The binder covers a surface of the target made of strand edges, neighbouring loops and the hydrophobic side chains between them. The target is a bleomycin resistance family protein from Pseudomonadota, and the binder is a 92-residue minibinder.

Target sequence: MPIALLLRCPDLETVRSHYRDELGFTVTDTAQGTLTAHLQGCSLVFTEQDLWLQPVGCSGTFYLVIDDVEGYYAQIRDKADIAWPLQDMPYGSREFGVRDCNGYHLAFSQHQAGQGAA

Starting binder: DKLIYDLSPDELVKLFNGVGEDDPDAEKLSQLTVKSVEKEKLPEPFSVRLHILFEIKGQYILMPLDLKNVTVLQMKKQMRKIKKFIVNVFGN

In silico complex, binder last:
Amino acid sequence: MPIALLLRCPDLETVRSHYRDELGFTVTDTAQGTLTAHLQGCSLVFTEQDLWLQPVGCSGTFYLVIDDVEGYYAQIRDKADIAWPLQDMPYGSREFGVRDCNGYHLAFSQHQAGQGAA
Amino acid sequence: DKLIYDLSPDELVKLFNGVGEDDPDAEKLSQLTVKSVEKEKLPEPFSVRLHILFEIKGQYILMPLDLKNVTVLQMKKQMRKIKKFIVNVFGN
């Protein structure tokens, strides 16, 4: 089931270079002046439009479930702003966190087979 | 002025799906359904985190949204803009 995460940014070109060059996403122009950043099955759609009634930014963390989180971490760790290092979480996730160019926190997580759900 | 903070997830789904029924573009907006709203109260007064799940043409769109002291009237106006945006981006 495809899910796209809809996010605001102050500057689409900053998002393009950051996600493409620092985070290794594939970034494309999409309709209505948006950008879509894609990594595996995860899609983030960015717009400069104020749809949120809030200043740009969010206090929460966005969770992206990916395959081979360890390989991805190794790929980007020297370029990305790592918010927390790759580790095994008590809820059965191997994950690390990144702060993006907009101040959003992204958690990249791989759910481990046979670990407890919950 | 009723606040979004005070509405249950089920009430929010109903509220959001009703936005745009009187819009000149109502037929186009009807392509978009609000499937669910998850709500978490935040520590700040009258503050809530929503995860709004939209569906259009088999595409699911998740919109995370932190709201502080936002009224139902304010949010209805904003939801109309959101729906038009999503339909324009994903409804081609």
């Amino acid at each position: 089931m495809p899910i796209a995460l809809l996010l605001r940014c102050p500057d689409l070109e900053t998002v393009r270079s950051h996600y493409r060059d620092e985070l290794g996403f594939t970034v494309t122009d999409t309709a209505q002046g948006t950008l879509t950043a894609h990594l595996q099955g995860c899609s983030l759609v960015f717009t400069e439009q104020d749809l949120w009634l809030q200043p740009v930014g969010c206090s929460g963390t966005f969770y992206l479930v990916i395959d081979d989180v360890e390989g991805y971490y190794a790929q980007i760790r020297d370029k990305a702003d790592i918010a927390w290092p790759l580790q095994d979480m008590p809820y059965g996730s191997r994950e690390f966190g990144v702060r993006d160019c907009n101040g959003y926190h992204l958690a990249f997580s791989q759910h481990q087979a046979g670990q407890g759900a919950a | 002025d009723k606040l979004i903070y005070d509405l249950s997830p089920d009430e929010l789904v109903k509220l959001f799906n009703g936005v745009g029924e009187d819009d000149p573009d109502a037929e186009k907006l009807s392509q978009l359904t609000v499937k669910s709203v998850e709500k978490e109260k935040l520590p700040e007064p009258f503050s809530v985190r929503l995860h709004i799940l939209f569906e259009i043409k088999g595409q699911y769109i998740l919109m995370p949204l932190d709201l502080k002291n936002v009224t139902v009237l304010q949010m209805k106006k904003q939801m109309r803009k959101i729906k038009k945006f999503i339909v324009n981006v994903f409804g081609n």

At the outset, the binder's third strand pairs with the target's backbone around A4 and L6, while its third helix lies against target residues including Q32, V45 and L51. Every structure and outcome here is computed, and none is measured. Each trial makes one change to the incumbent, the best design so far, and is compared with it.

What does M63F do in the binder's third strand?

Result: Predicted binding is weaker. The methionine lies against target L51 and W52, and with phenylalanine the complex can no longer be modelled with confidence. A rigid ring may not fit where a flexible chain does.

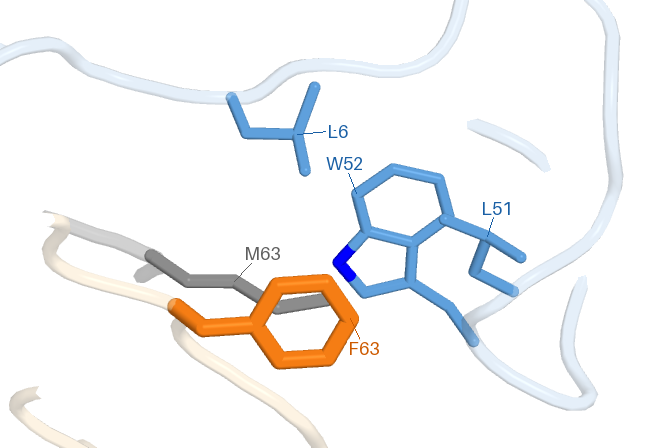
M63F near target L6, L51 and W52, with the old side chain gray, the new one orange and target residues blue. Only one of the repeated predictions is pictured each time, with dashes for its possible hydrogen bonds; some don't hold up in repeat predictions, and the text doesn't count them.

How does Q78F fare in the binder's third helix?

Result: It ranks worse. Glutamine hydrogen-bonds to the backbone of target D50 and L51 and rests against target L51 and L53. A phenylalanine side chain cannot make those bonds, which may be why no reliable placement emerges.

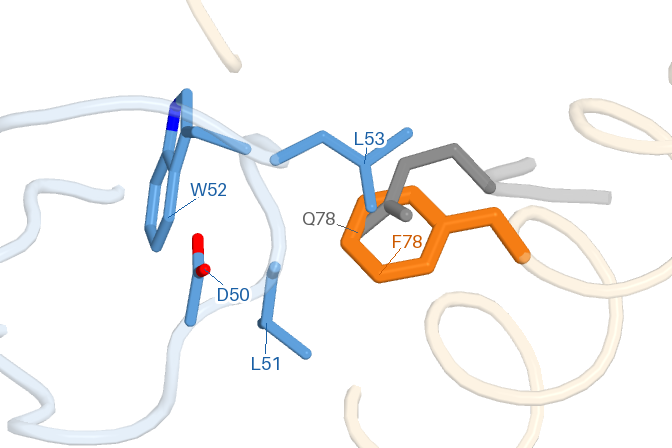
Q78F beside target D50, L51, W52 and L53.

What happens with P64V in the third strand?

Result: Computed binding goes up sharply, and this becomes the incumbent. Valine keeps proline's contact with target F62 and its backbone hydrogen bond to target W52, but loses target L5. Binder Y60 also loses its backbone bond to target P2, and binder M63 its contact with target L51. The contacts do not explain the gain; possibly valine simply suits a strand better than proline.

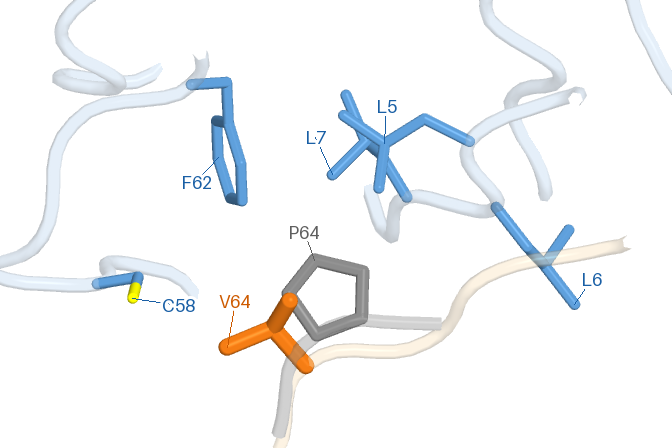
P64V among target L5, L6, L7, C58 and F62.

With valine in place, what comes of D66N further along that strand?

Result: The change is predicted to be harmful. Asparagine preserves the backbone hydrogen bond to target Q54 and adds contact with that residue. Since the shape is nearly the same, the missing negative charge may matter.

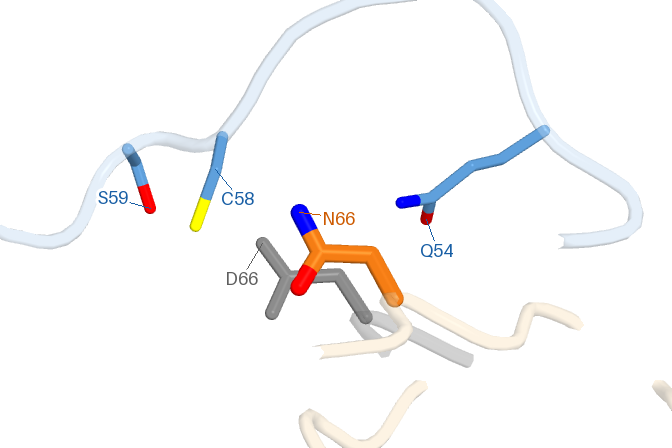
D66N near target Q54, C58 and S59.

What is the effect of L53D in the binder's second strand?

Result: Computed binding goes down. Leucine only grazes target I3, and aspartate has no lasting contact with the target, although binder Y60 regains its bond to target P2. A charge is probably ill suited to this hydrophobic neighbourhood.

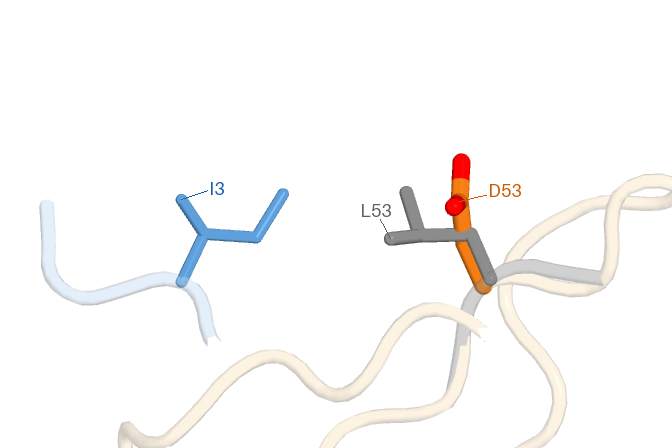
L53D next to target I3.

How does L67F, in the third strand, compare?

Result: It ranks worse. Leucine brushes target L53 and Q54, whereas phenylalanine settles against target L53, and binder Q59 gains a hydrogen bond to the backbone of target P2. These added contacts leave the decline unexplained.

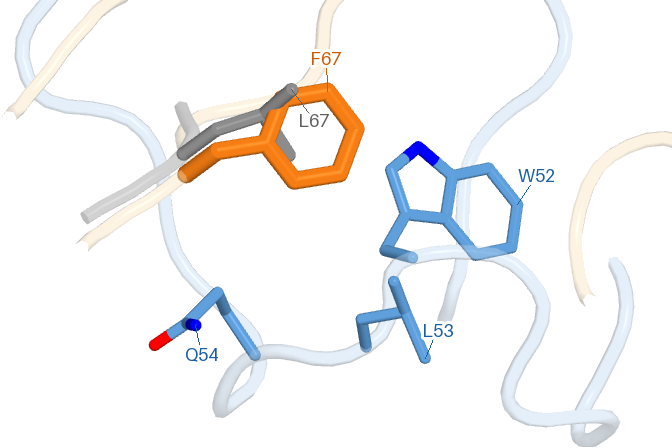
L67F beside target W52, L53 and Q54.

What does D66H do?

Result: Predicted binding is weaker. Histidine touches target Q54 and C58, but the backbone hydrogen bond to Q54 is gone. Binder Q59 and Y60 gain bonds to target P2, evidently without compensating. As with asparagine, losing the charge may be part of the cost.

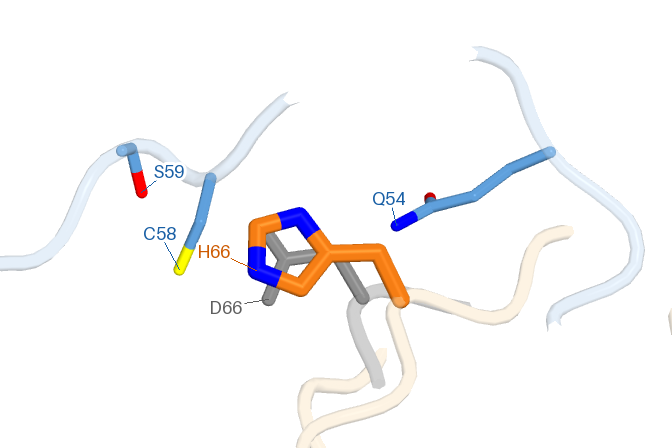
D66H with target Q54, C58 and S59.

What follows from R49L in the second strand?

Result: Predicted binding is stronger, and the change joins P64V in the incumbent. Arginine hydrogen-bonds to target S59, while leucine only skims target C58, S59 and G60. Binder D66 now bonds to both the side chain and the backbone of target S59. The benefit may therefore be indirect, with the departing arginine leaving that loop to the aspartate.

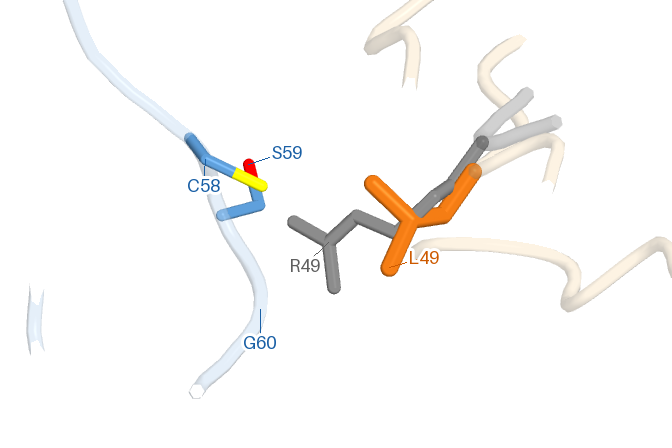
R49L near target C58, S59 and G60.

How does Y60F fare in the third strand?

Result: Computed binding falls steeply. Tyrosine lies against target M1 and I3 and pairs through its backbone with target A4, but the phenylalanine variant yields no trustworthy complex. Only a hydroxyl is removed, so that polar group seems to matter, though it shows no bond to the target that would explain why.

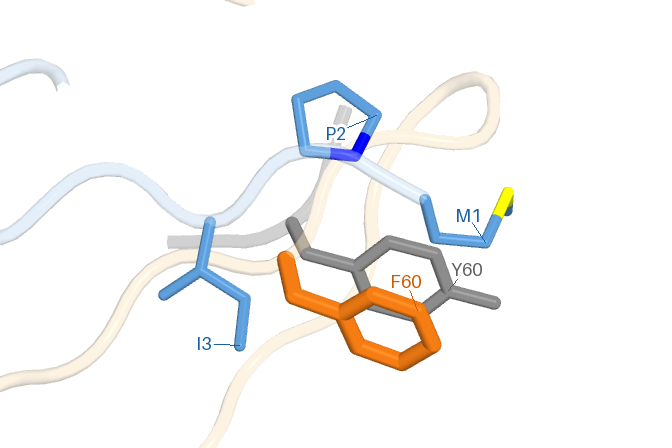
Y60F beside target M1, P2 and I3.

What about L65F, in the same strand?

Result: The change is predicted to be helpful and is carried forward with P64V and R49L. Both side chains rest against target W52, and binder M63 recovers its contact with target L51. The aromatic ring plausibly offers the tryptophan a broader face.

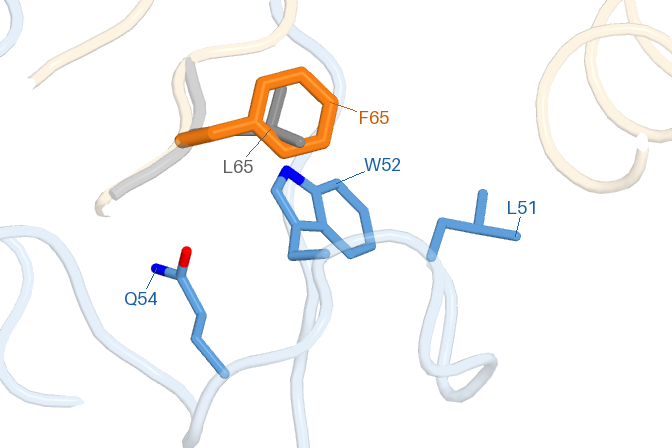
L65F with target L51, W52 and Q54.

What does G58R do in the binder loop before the third strand?

Result: It ranks worse. Glycine is just within reach of target M1, and arginine adds only a glancing contact with target P2. Binder E55, Y60 and L62 gain contacts with the start of the target chain, while binder D66 sits less closely against target S59. The loop may need glycine's backbone freedom.

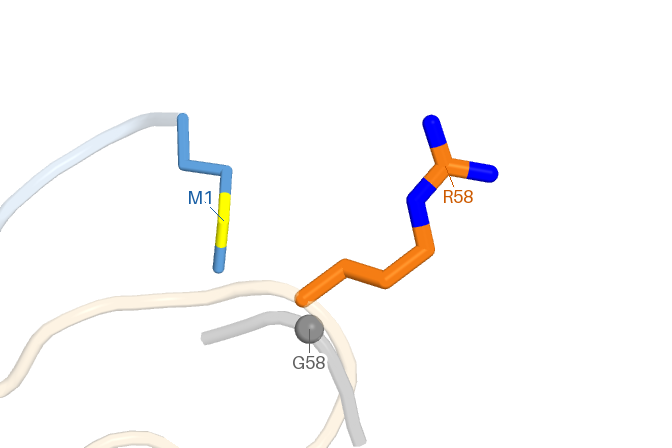
G58R next to target M1.

What comes of F90Y in the third helix?

Result: Predicted binding is about the same, so the incumbent stays. Phenylalanine sits against target V45, while tyrosine meets target A4 and V45 only lightly. Gains elsewhere, including a hydrogen bond from binder K81 to the backbone of target D50, may offset the looser fit.

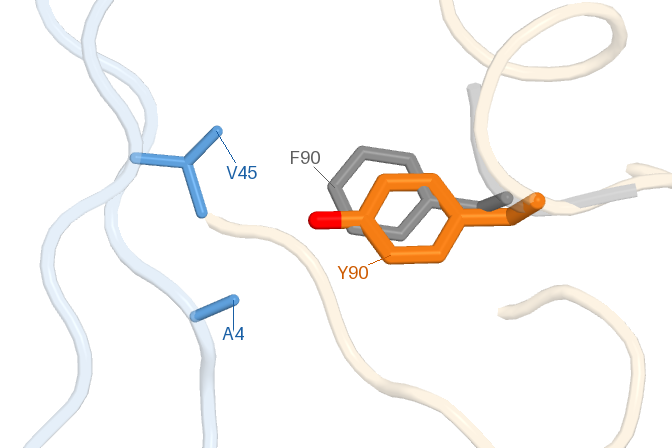
F90Y near target A4 and V45.

How does L53W compare, back in the binder's second strand?

Result: It is predicted to be harmless, with no gain, and is not kept. Tryptophan contacts target I3, as leucine does in the current incumbent. Binder Q59 and Y60 gain contacts with target P2, while binder D66 loses its bonds to target S59. Alongside the aspartate trial, this suggests that hydrophobic character matters more here than size.

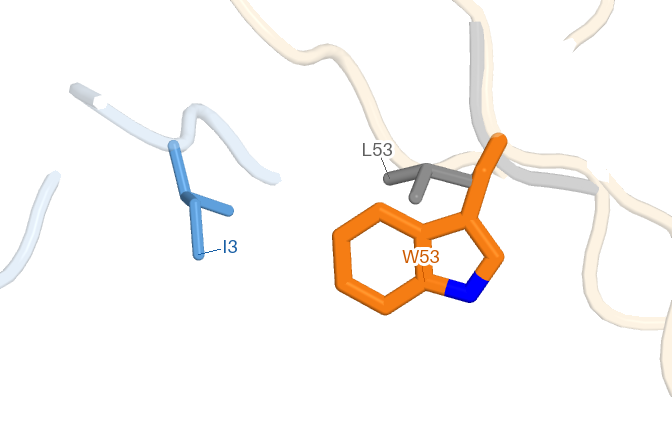
L53W beside target I3.

What happens with F85Y in the third helix?

Result: Computed binding hardly moves, and phenylalanine stays. It spans target L6, T34, T47, Q49 and L51. Tyrosine loses L6 and T34 but hydrogen-bonds to T47, and binder N88 gains a bond to target Q32. The polar gains seem to balance the lost packing.

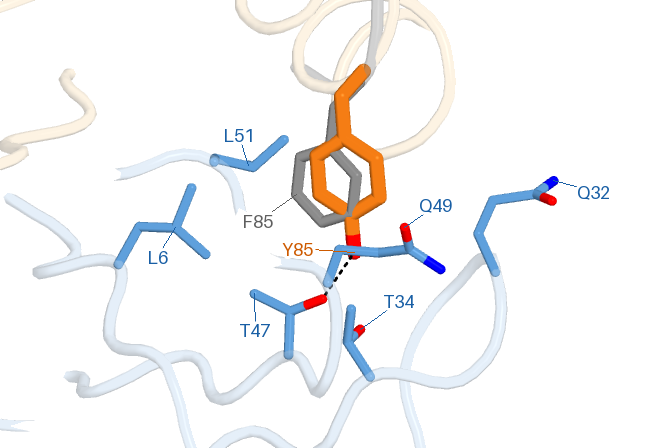
F85Y among target L6, Q32, T34, T47, Q49 and L51.

What is the effect of Y60W?

Result: It ranks about level with the incumbent, which is retained. Tryptophan keeps the contact with target I3 and the backbone pairing with target A4, and reaches target M1, which tyrosine no longer does. Unlike phenylalanine, both carry a hydrogen-bond donor on the ring, which may be what this position needs.

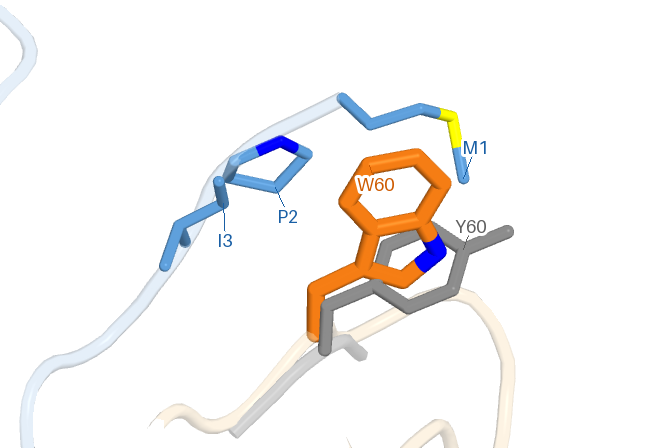
Y60W with target M1, P2 and I3.

How does D66E fare?

Result: Predicted binding is much weaker. Glutamate retains the backbone bond to target Q54 but loses aspartate's hydrogen bonds to target S59 and its close fit against target C58 and S59. The charge is unchanged, so the extra length probably misplaces the carboxylate.

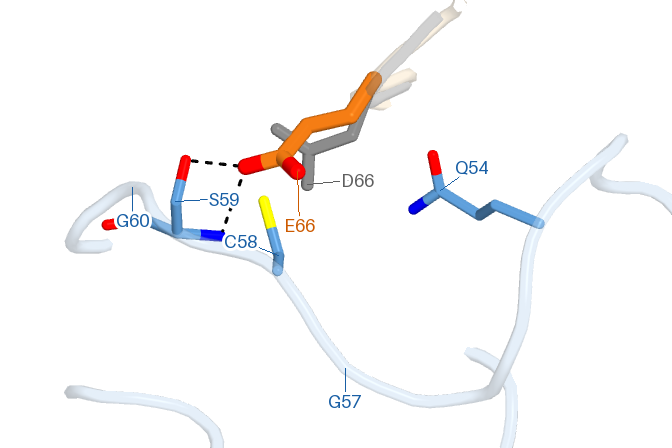
D66E near target Q54, G57, C58, S59 and G60.

What does F85L do?

Result: The change is predicted to be very harmful. Leucine still touches target L6 and T34 but no longer reaches T47, Q49 or L51. Binder I86, V89 and F90 gain contacts, while binder I61, M63 and V64 lose some. Since tyrosine is tolerated, the site appears to need the reach of an aromatic ring.

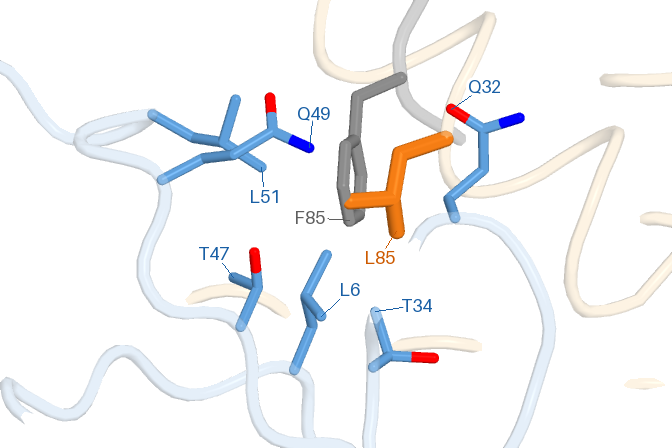
F85L among target L6, Q32, T34, T47, Q49 and L51.

The best design overall is R49L+P64V+L65F. It ranks far better than the starting binder, and its interface is predicted with confidence.

Final binder: DKLIYDLSPDELVKLFNGVGEDDPDAEKLSQLTVKSVEKEKLPEPFSVLLHILFEIKGQYILMVFDLKNVTVLQMKKQMRKIKKFIVNVFGN

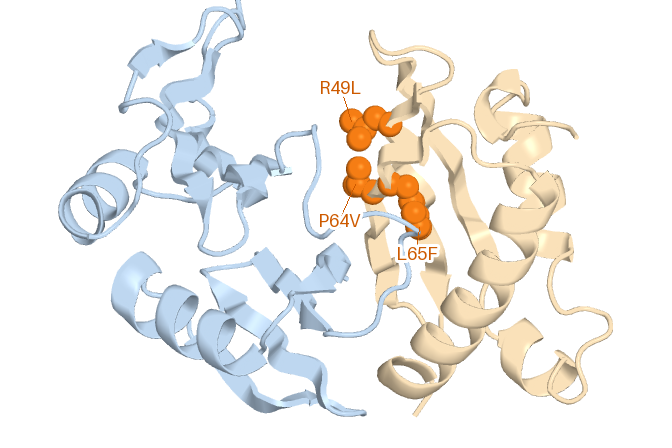
The whole final complex, with the target pale blue, the binder pale orange and the side chains that differ from the start as orange spheres.

What does this target want from a binder?

The predictions favor a strand whose backbone, at binder positions 60 and 62, pairs with target A4 and L6. Along it they prefer tyrosine or tryptophan at 60 beside target I3, flexible methionine at 63 against target L6, L51 and W52, valine at 64 by target C58 and F62, and phenylalanine at 65 against target W52. At binder position 66, the short, charged aspartate outranks every substitute tried, and it bonds to target S59 once leucine replaces arginine at 49.

On the binder's helix, they favor glutamine at 78 to bond with the backbone of target D50 and L51, and an aromatic ring at 85 reaching target T47, Q49 and L51. Binder position 90, near target V45, accepts phenylalanine or tyrosine, and position 53, by target I3, accepts leucine or tryptophan.

The predictions argue against phenylalanine at binder positions 60, 63, 67 and 78, aspartate at 53, arginine at 49 or 58, proline at 64 and leucine at 85. Extra contacts alone are a poor guide, since several changes add them and still rank worse.